Side-chain substitutions in a minibinder against UPF0102 protein F2799_07665

The starting design was a helical minibinder of 89 residues that laid its second helix against UPF0102 protein F2799_07665, from an Actinomycetes bacterium.

Target sequence: MHRRAKLGQAGEDFALKHYETAGYSLVAQNARTRLGELDLIVTRPGVLVFVEVRTRRAGSSNPLESIDRRKALQVRRTAGQWLAANTTPSGISELRIDAVGITVDSSGHLASLECLEGAL

Starting design: MKNIKLTKKEEKFVKDFLKNPDAEEGELFFDLMSLVVKGTFEEEKKKFEPLARKVYKKYSGKPIKSEKELKRAFDIFEFIIKTILKASQ

Modelled complex:
């Protein structure tokens, strides 16, 4: 299997590990609605987070530089569709959408991770 | 949370909304649900009034014409959100 074909999946896996280390649990990965796909949905007591993950190779452009207003709106709309159709964890007092930018080196290892909480 | 009494038309609206929301319904639902979970719905809901009016018009067939109608629309959206949150128990 080619490392390039796995780049986006590797980015999502690194992002998920980041949240798991911070005490979150996975609710869904690559969840689909009619409007599109949500990369990660994670939760911890009191918090539900939708995560948009952008992955690039190290040395290329900043993965978060290209998130524009249209993409942010699309993610919000898709999250709303998911919420209407799915059971949410109980006791939520915070609902947010985070952006996570990941770079991966030529060996497939994590080179950098930047998390912007509630950016979208 | 106290239940509101829905008319038959409003019950159909709630059912249709939950079955297959479109892009603007999803946007509104996310925004208003965020307010409900953090406890600021009454204070902040007016921020989303233009979108709420647009979504409600789709189901009612006519624009909201009074403050009474606008209040009813937000009450119905709040009911939908709280129903989903309660179902997570």
């Amino acid at each position: 299997m080619h490392r390039r074909a796995k780049l986006g999946q590797a980015g999502e896996d690194f992002a998920l590990k980041h949240y798991e280390t911070a005490g979150y649990s996975l609710v869904a990965q690559n969840a689909r609605t009619r409007l599109g796909e949500l990369d990660l949905i994670v939760t911890r007591p009191g918090v539900l987070v939708f995560v948009e993950v952008r992955t690039r190779r190290a040395g290329s452009s900043n993965p978060l530089e290209s998130i524009d207003r249209r993409k942010a709106l699309q993610v919000r709309r898709t999250a709303g569709q998911w919420l209407a159709a799915n059971t949410t964890p109980s006791g939520i007092s915070e609902l947010r959408i985070d952006a996570v930018g990941i770079t991966v080196d030529s060996s497939g290892h994590l080179a950098s991770l930047e998390c912007l909480e509630g950016a979208l | 949370m106290k239940n509101i009494k829905l008319t038959k038309k409003e019950e159909k609206f709630v059912k249709d909304f939950l079955k297959n929301p479109d892009a603007e319904e999803g946007e509104l639902f996310f925004d208003l649900m965020s307010l409900v979970v953090k406890g600021t719905f009454e204070e902040e809901k007016k921020k989303f009034e233009p979108l709420a009016r647009k979504v409600y018009k789709k189901y009612s067939g006519k624009p909201i014409k009074s403050e009474k109608e606008l209040k009813r629309a937000f009450d119905i959206f709040e009911f939908i959100i709280k129903t989903i949150l309660k179902a997570s128990q």

Along that helix, Phe30 sat among target Phe50, Arg76, Ala79, Leu83, Leu95 and Ile97, while Phe29, Met33, Ser34 and Val37 covered adjoining surface. Glu27 and Asp31 formed salt bridges with target Arg77 and Arg76, respectively. From the binder's loops, Asn20 and Pro21 reached target Arg34, and Ser88 hydrogen-bonded to the backbone of target Thr88.

All structures and effects on binding were computed predictions, not measurements. Each variant was made from, and compared with, the incumbent, the best design so far. Residues are the binder's unless assigned to the target.

1. Binding was modelled for alanine in place of Phe30 and tyrosine in place of Ser34, which hurt it greatly. No reliable pose emerged. Losing the ring from its hydrophobic pocket was a plausible cause, although tyrosine might also have crowded target Leu95.

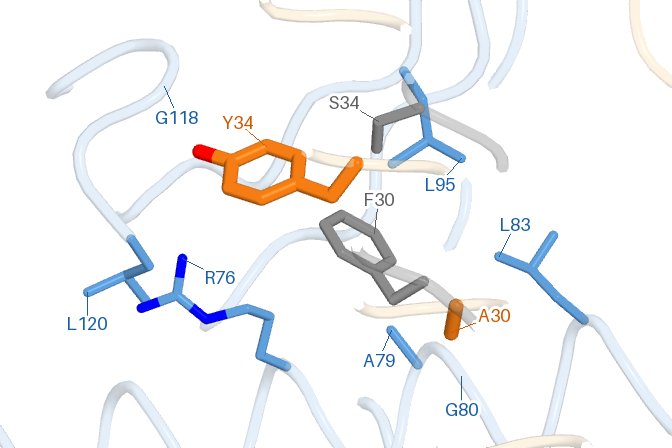
Ala30 and Tyr34 near target Arg76, Leu83 and Leu95, with old side chains gray, new ones orange and target residues blue. Here and below, any dashes link polar atoms that lie close in one sampled model; the discussion ignores those that don't recur across predictions.

2. Against the incumbent, the variant with glutamate in place of Met33 and arginine in place of Ser34 lost heavily on predicted affinity. Both positions still touched target Leu95, and position 33 also target Leu83, suggesting that charged groups suited these leucines poorly.

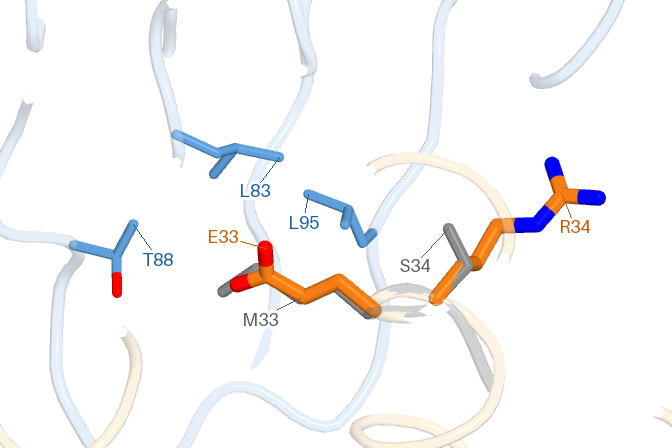
Binder Glu33 and Arg34 with target Leu83, Thr88 and Leu95.

3. The predicted outcome of tyrosine in place of Met33 and aspartate in place of Lys82 was a gain in binding. Tyrosine kept methionine's contacts with target Leu83 and Leu95 and added a hydrogen bond to target Thr88. Position 82, in helix 4, had no lasting target contact, so tyrosine was the likelier contributor, though unproven. Both substitutions entered the incumbent.

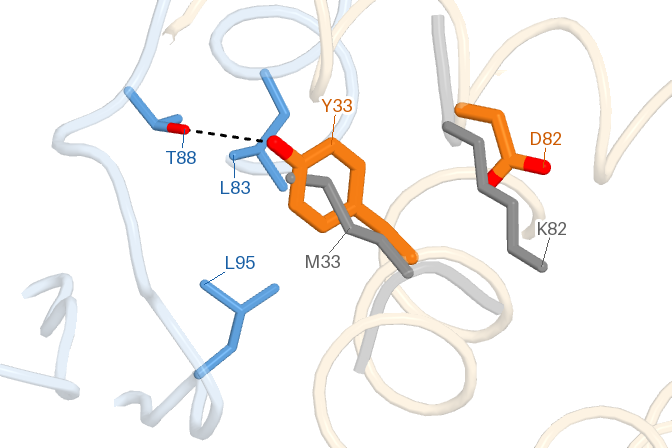
The Tyr33 and Asp82 substitutions, with target Leu83, Thr88 and Leu95.

4. Binding was computed for isoleucine in place of Val37 and proline in place of Ser88, which hurt it. Isoleucine extended valine's contacts to target Ile92 and Leu95, but Tyr33 lost the latter. Proline, unable to donate hydrogen bonds, gave up serine's bonds to target Thr88, and a new one from Gln89 apparently did not compensate.

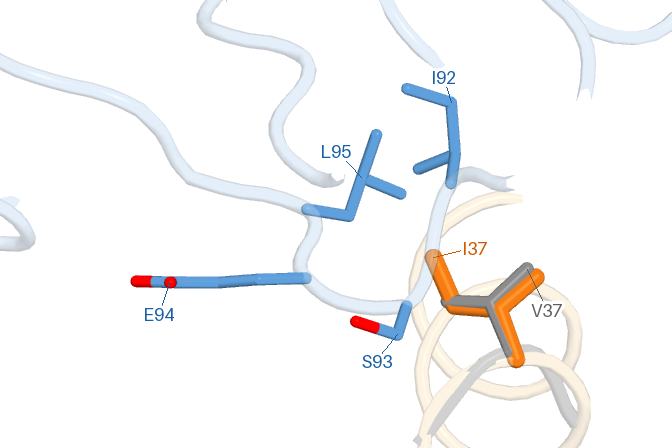
Isoleucine in place of Val37, with target Ile92, Ser93, Glu94 and Leu95.

5. The variant with aspartate in place of Asn3 and arginine in place of Lys15 roughly tied with the incumbent on predicted affinity. Neither position, in the opening loop and helix 1 respectively, engaged the target steadily before or after. The pair was not retained.

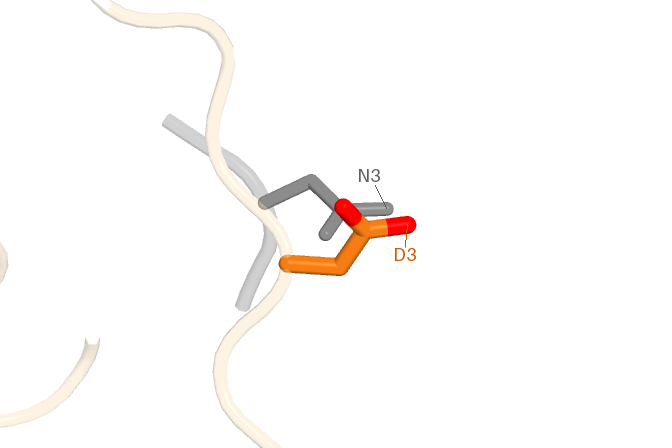
Aspartate in place of Asn3, with no target residue nearby.

6. Methionine in place of Lys45 and leucine in place of Ala87 brought a large loss of predicted binding. Position 45, in helix 3, stayed outside the interface, while position 87 lost a faint contact with target Thr87. Ser88 lost its bond to the backbone of target Thr88, and Ile84 left target Ala84, so the bulkier leucine may have displaced the end of helix 4.

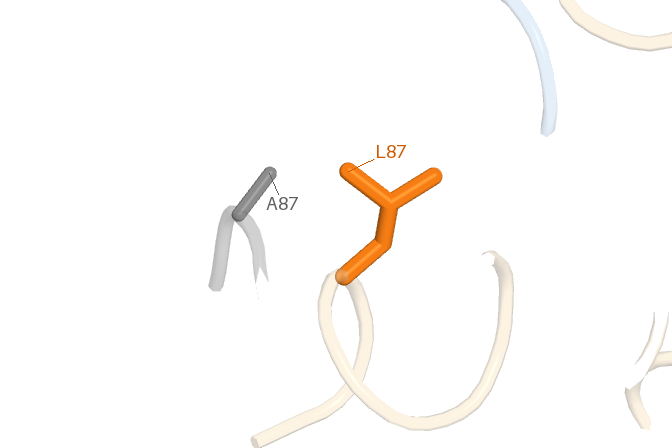
Leucine in place of Ala87, with the old binder overlaid on the new pose and no target residue nearby.

7. Binding was modelled for glutamate in place of Leu18 and alanine in place of Glu27, which weakened it. Position 18, in helix 1, went from grazing target Ala84 to grazing target Arg34. Ala27 touched target Arg76 but lacked glutamate's contact with target Leu73 and salt bridge to target Arg77, a plausible cost on this positively charged surface.

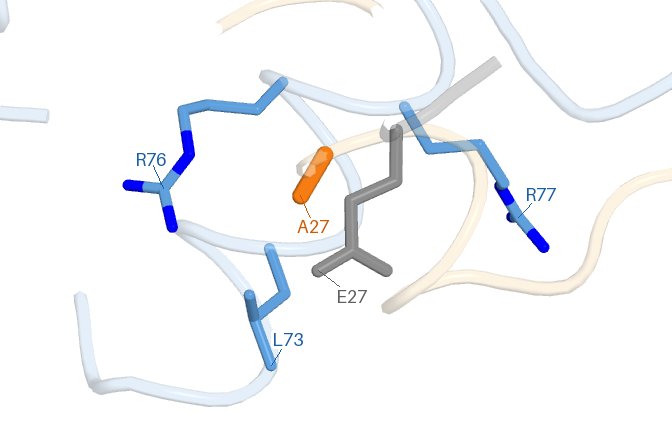
Alanine in place of Glu27, with target Leu73, Arg76 and Arg77.

8. Against the incumbent, the variant with alanine in place of Val14 and leucine in place of Ala87 lost on predicted affinity. Position 14 remained off the interface, and Leu87 only brushed target Thr88. Yet Glu27 lost its salt bridge to target Arg77, suggesting an indirect shift in the binder's seating.

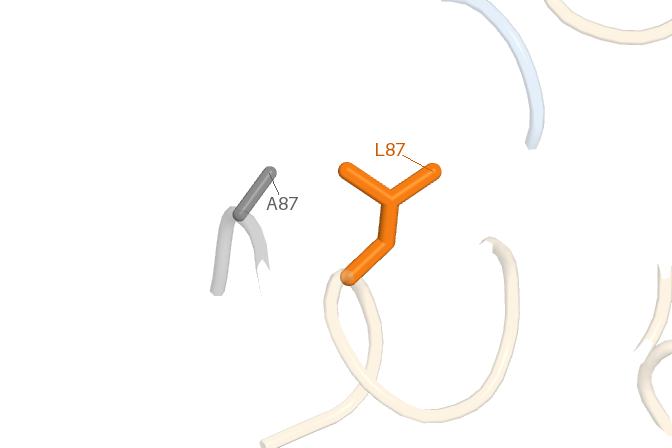
Leucine in place of Ala87, with the old binder superposed on the new pose and no target residue in range.

9. The computed outcome of glycine in place of Glu25 and glutamate in place of Asp75 was a gain in binding. Neither position, in helices 2 and 4 respectively, had a lasting target contact before or after, so the contacts did not explain it. Both substitutions were carried forward.

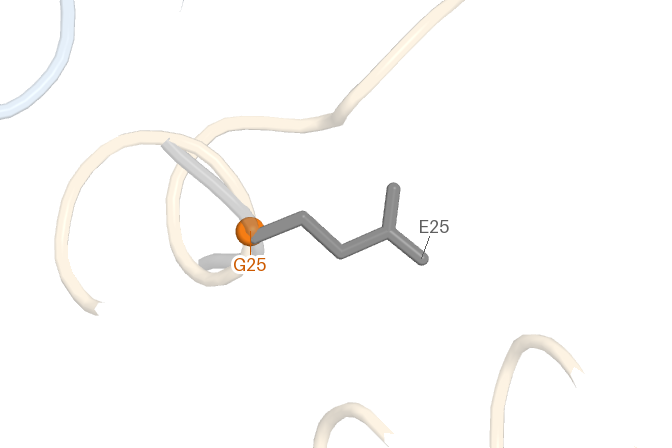
Glycine in place of Glu25, with no target residue nearby.

10. Binding was predicted for leucine in place of Pro21 and lysine in place of Tyr33, which hurt it severely. The backbone hydrogen bond at position 21 moved from target Gln81 to target Arg34. Lysine still lay against target Leu83 and Leu95 but lost the bond to target Thr88, and its charge was probably unwelcome there.

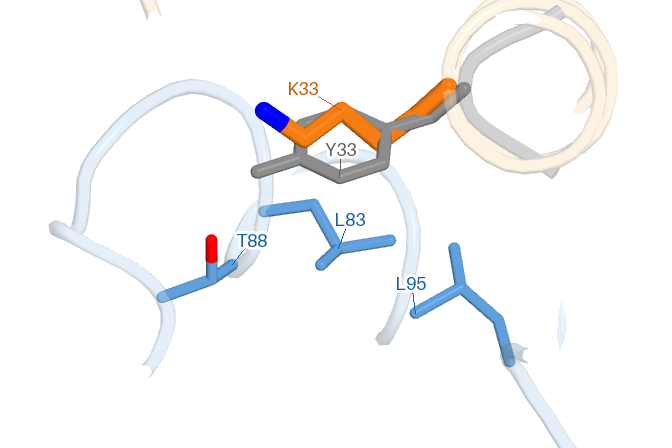
Lysine in place of Tyr33, with target Leu83, Thr88 and Leu95.

11. The variant with glutamate in place of Gly26 and tyrosine in place of Phe30 fell far behind on predicted affinity. Glutamate gained a salt bridge to target Arg34, and tyrosine kept the pocket contacts, but Pro21 lost hold of target Gln81. Crowding where glycine had skimmed the target helix, or burial of tyrosine's hydroxyl, may have outweighed the added contacts.

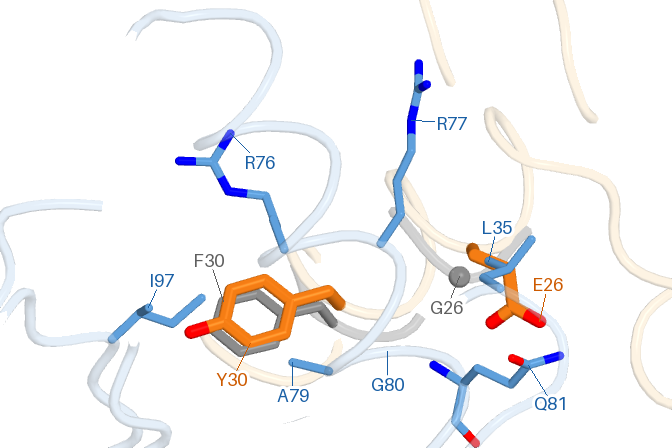
Glu26 and Tyr30 with target Leu35, Arg76, Arg77, Gln81 and Ile97.

12. The modelled outcome of phenylalanine in place of Tyr33 and leucine in place of Ser88 was a large loss of binding. The ring still covered target Leu83 and Leu95, but both hydroxyls were gone, as were both positions' hydrogen bonds to target Thr88. That threonine appeared to favor polar partners.

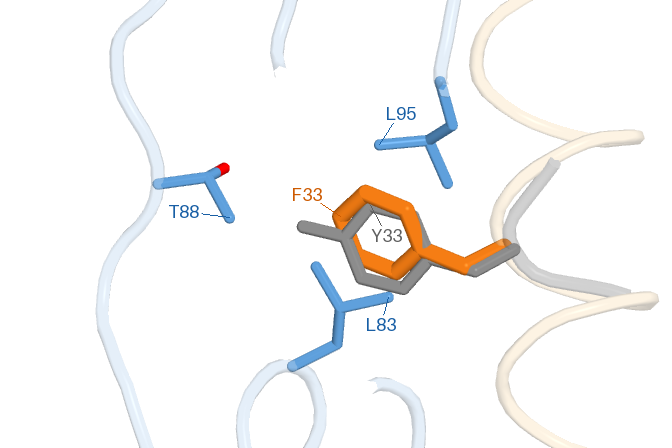
Phenylalanine in place of Tyr33, with target Leu83, Thr88 and Leu95.

13. Binding was computed for leucine in place of Phe30 and phenylalanine in place of Tyr33, which hurt it greatly. Leucine no longer reached target Phe50 or Ala79, and Phe33 could not hydrogen-bond to target Thr88. An underfilled pocket and the missing bond may both have contributed.

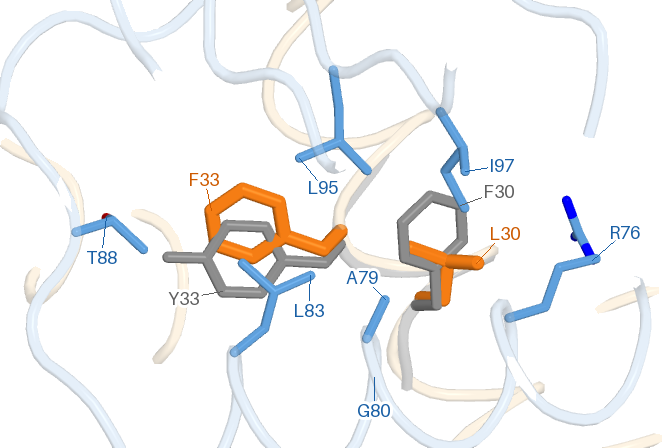
Leu30 and Phe33 with target Ala79, Leu83, Thr88, Leu95 and Ile97.

14. Against the incumbent, the variant with glutamate in place of Phe30 and tyrosine in place of Leu85 lost heavily on predicted affinity. The binder could not be placed with confidence. Leu85 had only grazed target Thr88, so a charge facing the hydrophobic pocket seemed the likelier cause.

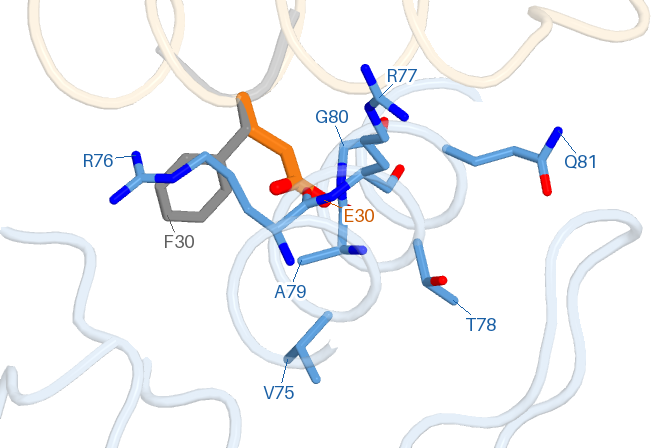
Glutamate in place of Phe30, overlaid on the earlier pose near target Arg76, Ala79 and Gly80.

15. Tyrosine in place of both Phe29 and Ser88 produced a large loss of predicted binding. Tyr29 preserved the contacts with target Leu83 and Ala84. Tyr88 left target Thr87 and Thr88 for target Gly91 and Ile92, bonding to the latter's backbone, perhaps because its ring could not fit serine's site.

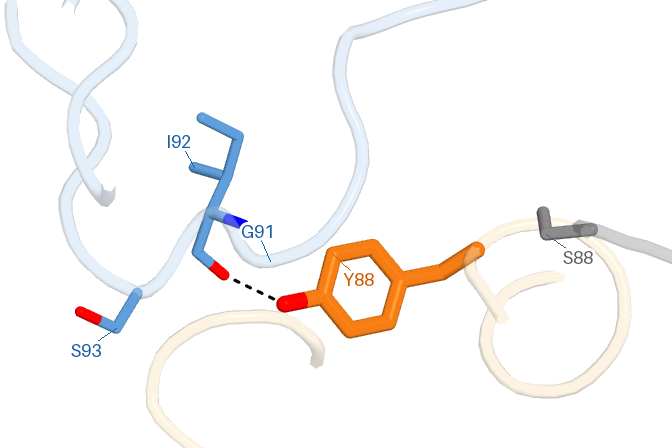
Tyrosine in place of Ser88 near target Gly91, Ile92 and Ser93, with the old binder overlaid on the new pose.

16. Binding was modelled for isoleucine in place of Phe30 and methionine in place of Asp31, which weakened it sharply. Methionine touched target Arg76 but could not reproduce aspartate's salt bridge. Isoleucine retained all of phenylalanine's partners, though a branched chain may have fitted them less well than a flat ring.

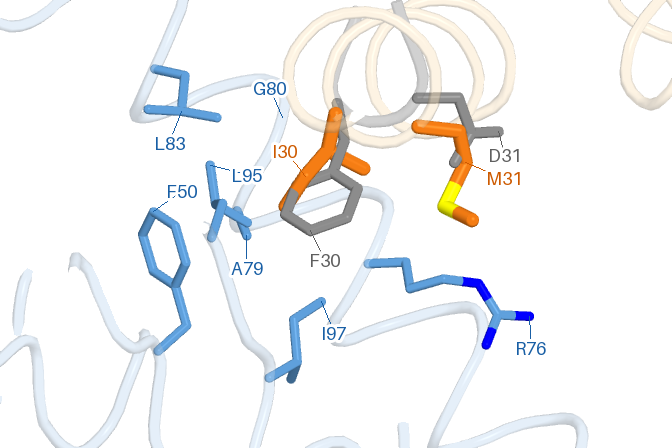
Ile30 and Met31 with target Phe50, Arg76, Leu95 and Ile97.

17. The variant with histidine in place of Ala23 and proline in place of Ser88 trailed the incumbent on predicted affinity. Histidine kept alanine's contacts with target Leu35 and Arg77, whereas proline lost those with target Thr87 and Thr88, again suggesting that serine's hydrogen bonds mattered.

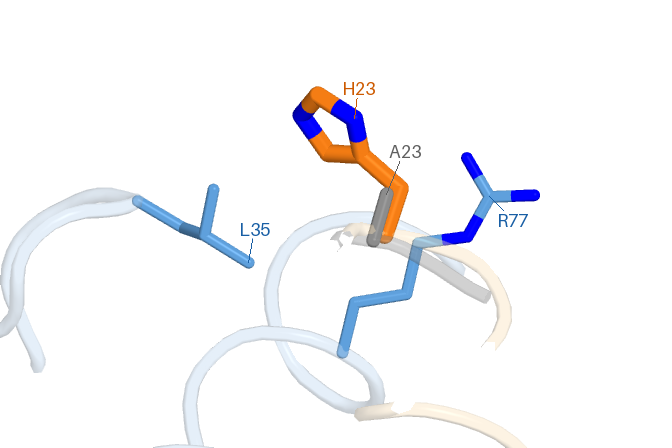
Histidine in place of Ala23, with target Leu35 and Arg77.

18. The predicted outcome of glutamate in place of Tyr33 and serine in place of Lys38 was a loss of binding. Position 38 still only brushed target Ser93. Glutamate kept the leucine contacts and the hydrogen bond to target Thr88, although Ser88 lost one of its own. A hydrogen bond without the ring was apparently insufficient.

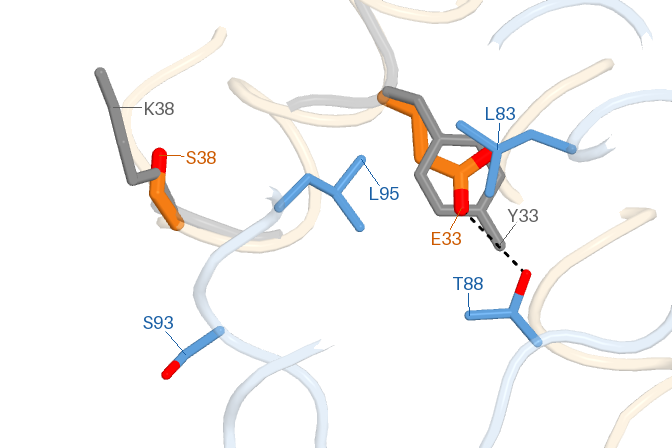
Glu33 and Ser38 with target Leu83, Thr88, Ser93 and Leu95.

The best design was variant 9, which carried Gly25, Tyr33, Glu75 and Asp82. It had a confidently modelled interface and was predicted to bind far better than the starting design.

Final design: MKNIKLTKKEEKFVKDFLKNPDAEGGELFFDLYSLVVKGTFEEEKKKFEPLARKVYKKYSGKPIKSEKELKRAFEIFEFIIDTILKASQ

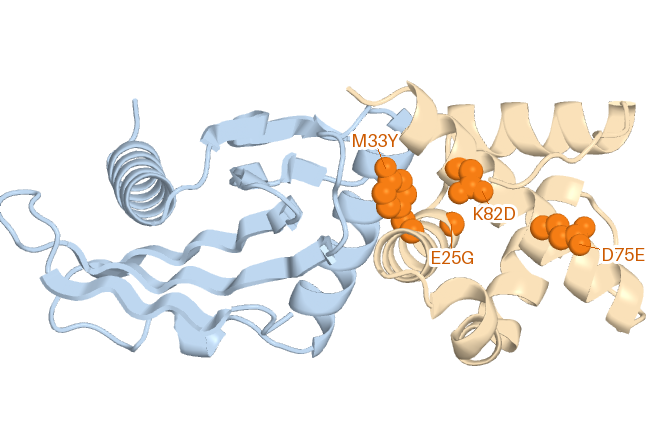
The final complex, with the target pale blue, the binder pale orange and the substituted side chains as orange spheres.

Because substitutions came in pairs, the preferences of single positions remained inferences. The predictions favored a helix with phenylalanine at position 30, filling the pocket around target Phe50, Leu95 and Ile97, and tyrosine at 33, covering target Leu83 and Leu95 while bonding to target Thr88. Hydrophobic Phe29 and Val37 flanked this core. They also favored acidic residues at 27 and 31, opposite target Arg77 and Arg76, and a small hydrogen-bonding residue at 88. They argued against charge at 30, 33 or 34, smaller or more polar replacements for Phe30, added bulk at 26, 87 or 88, and giving up the hydrogen bonds to target Thr88.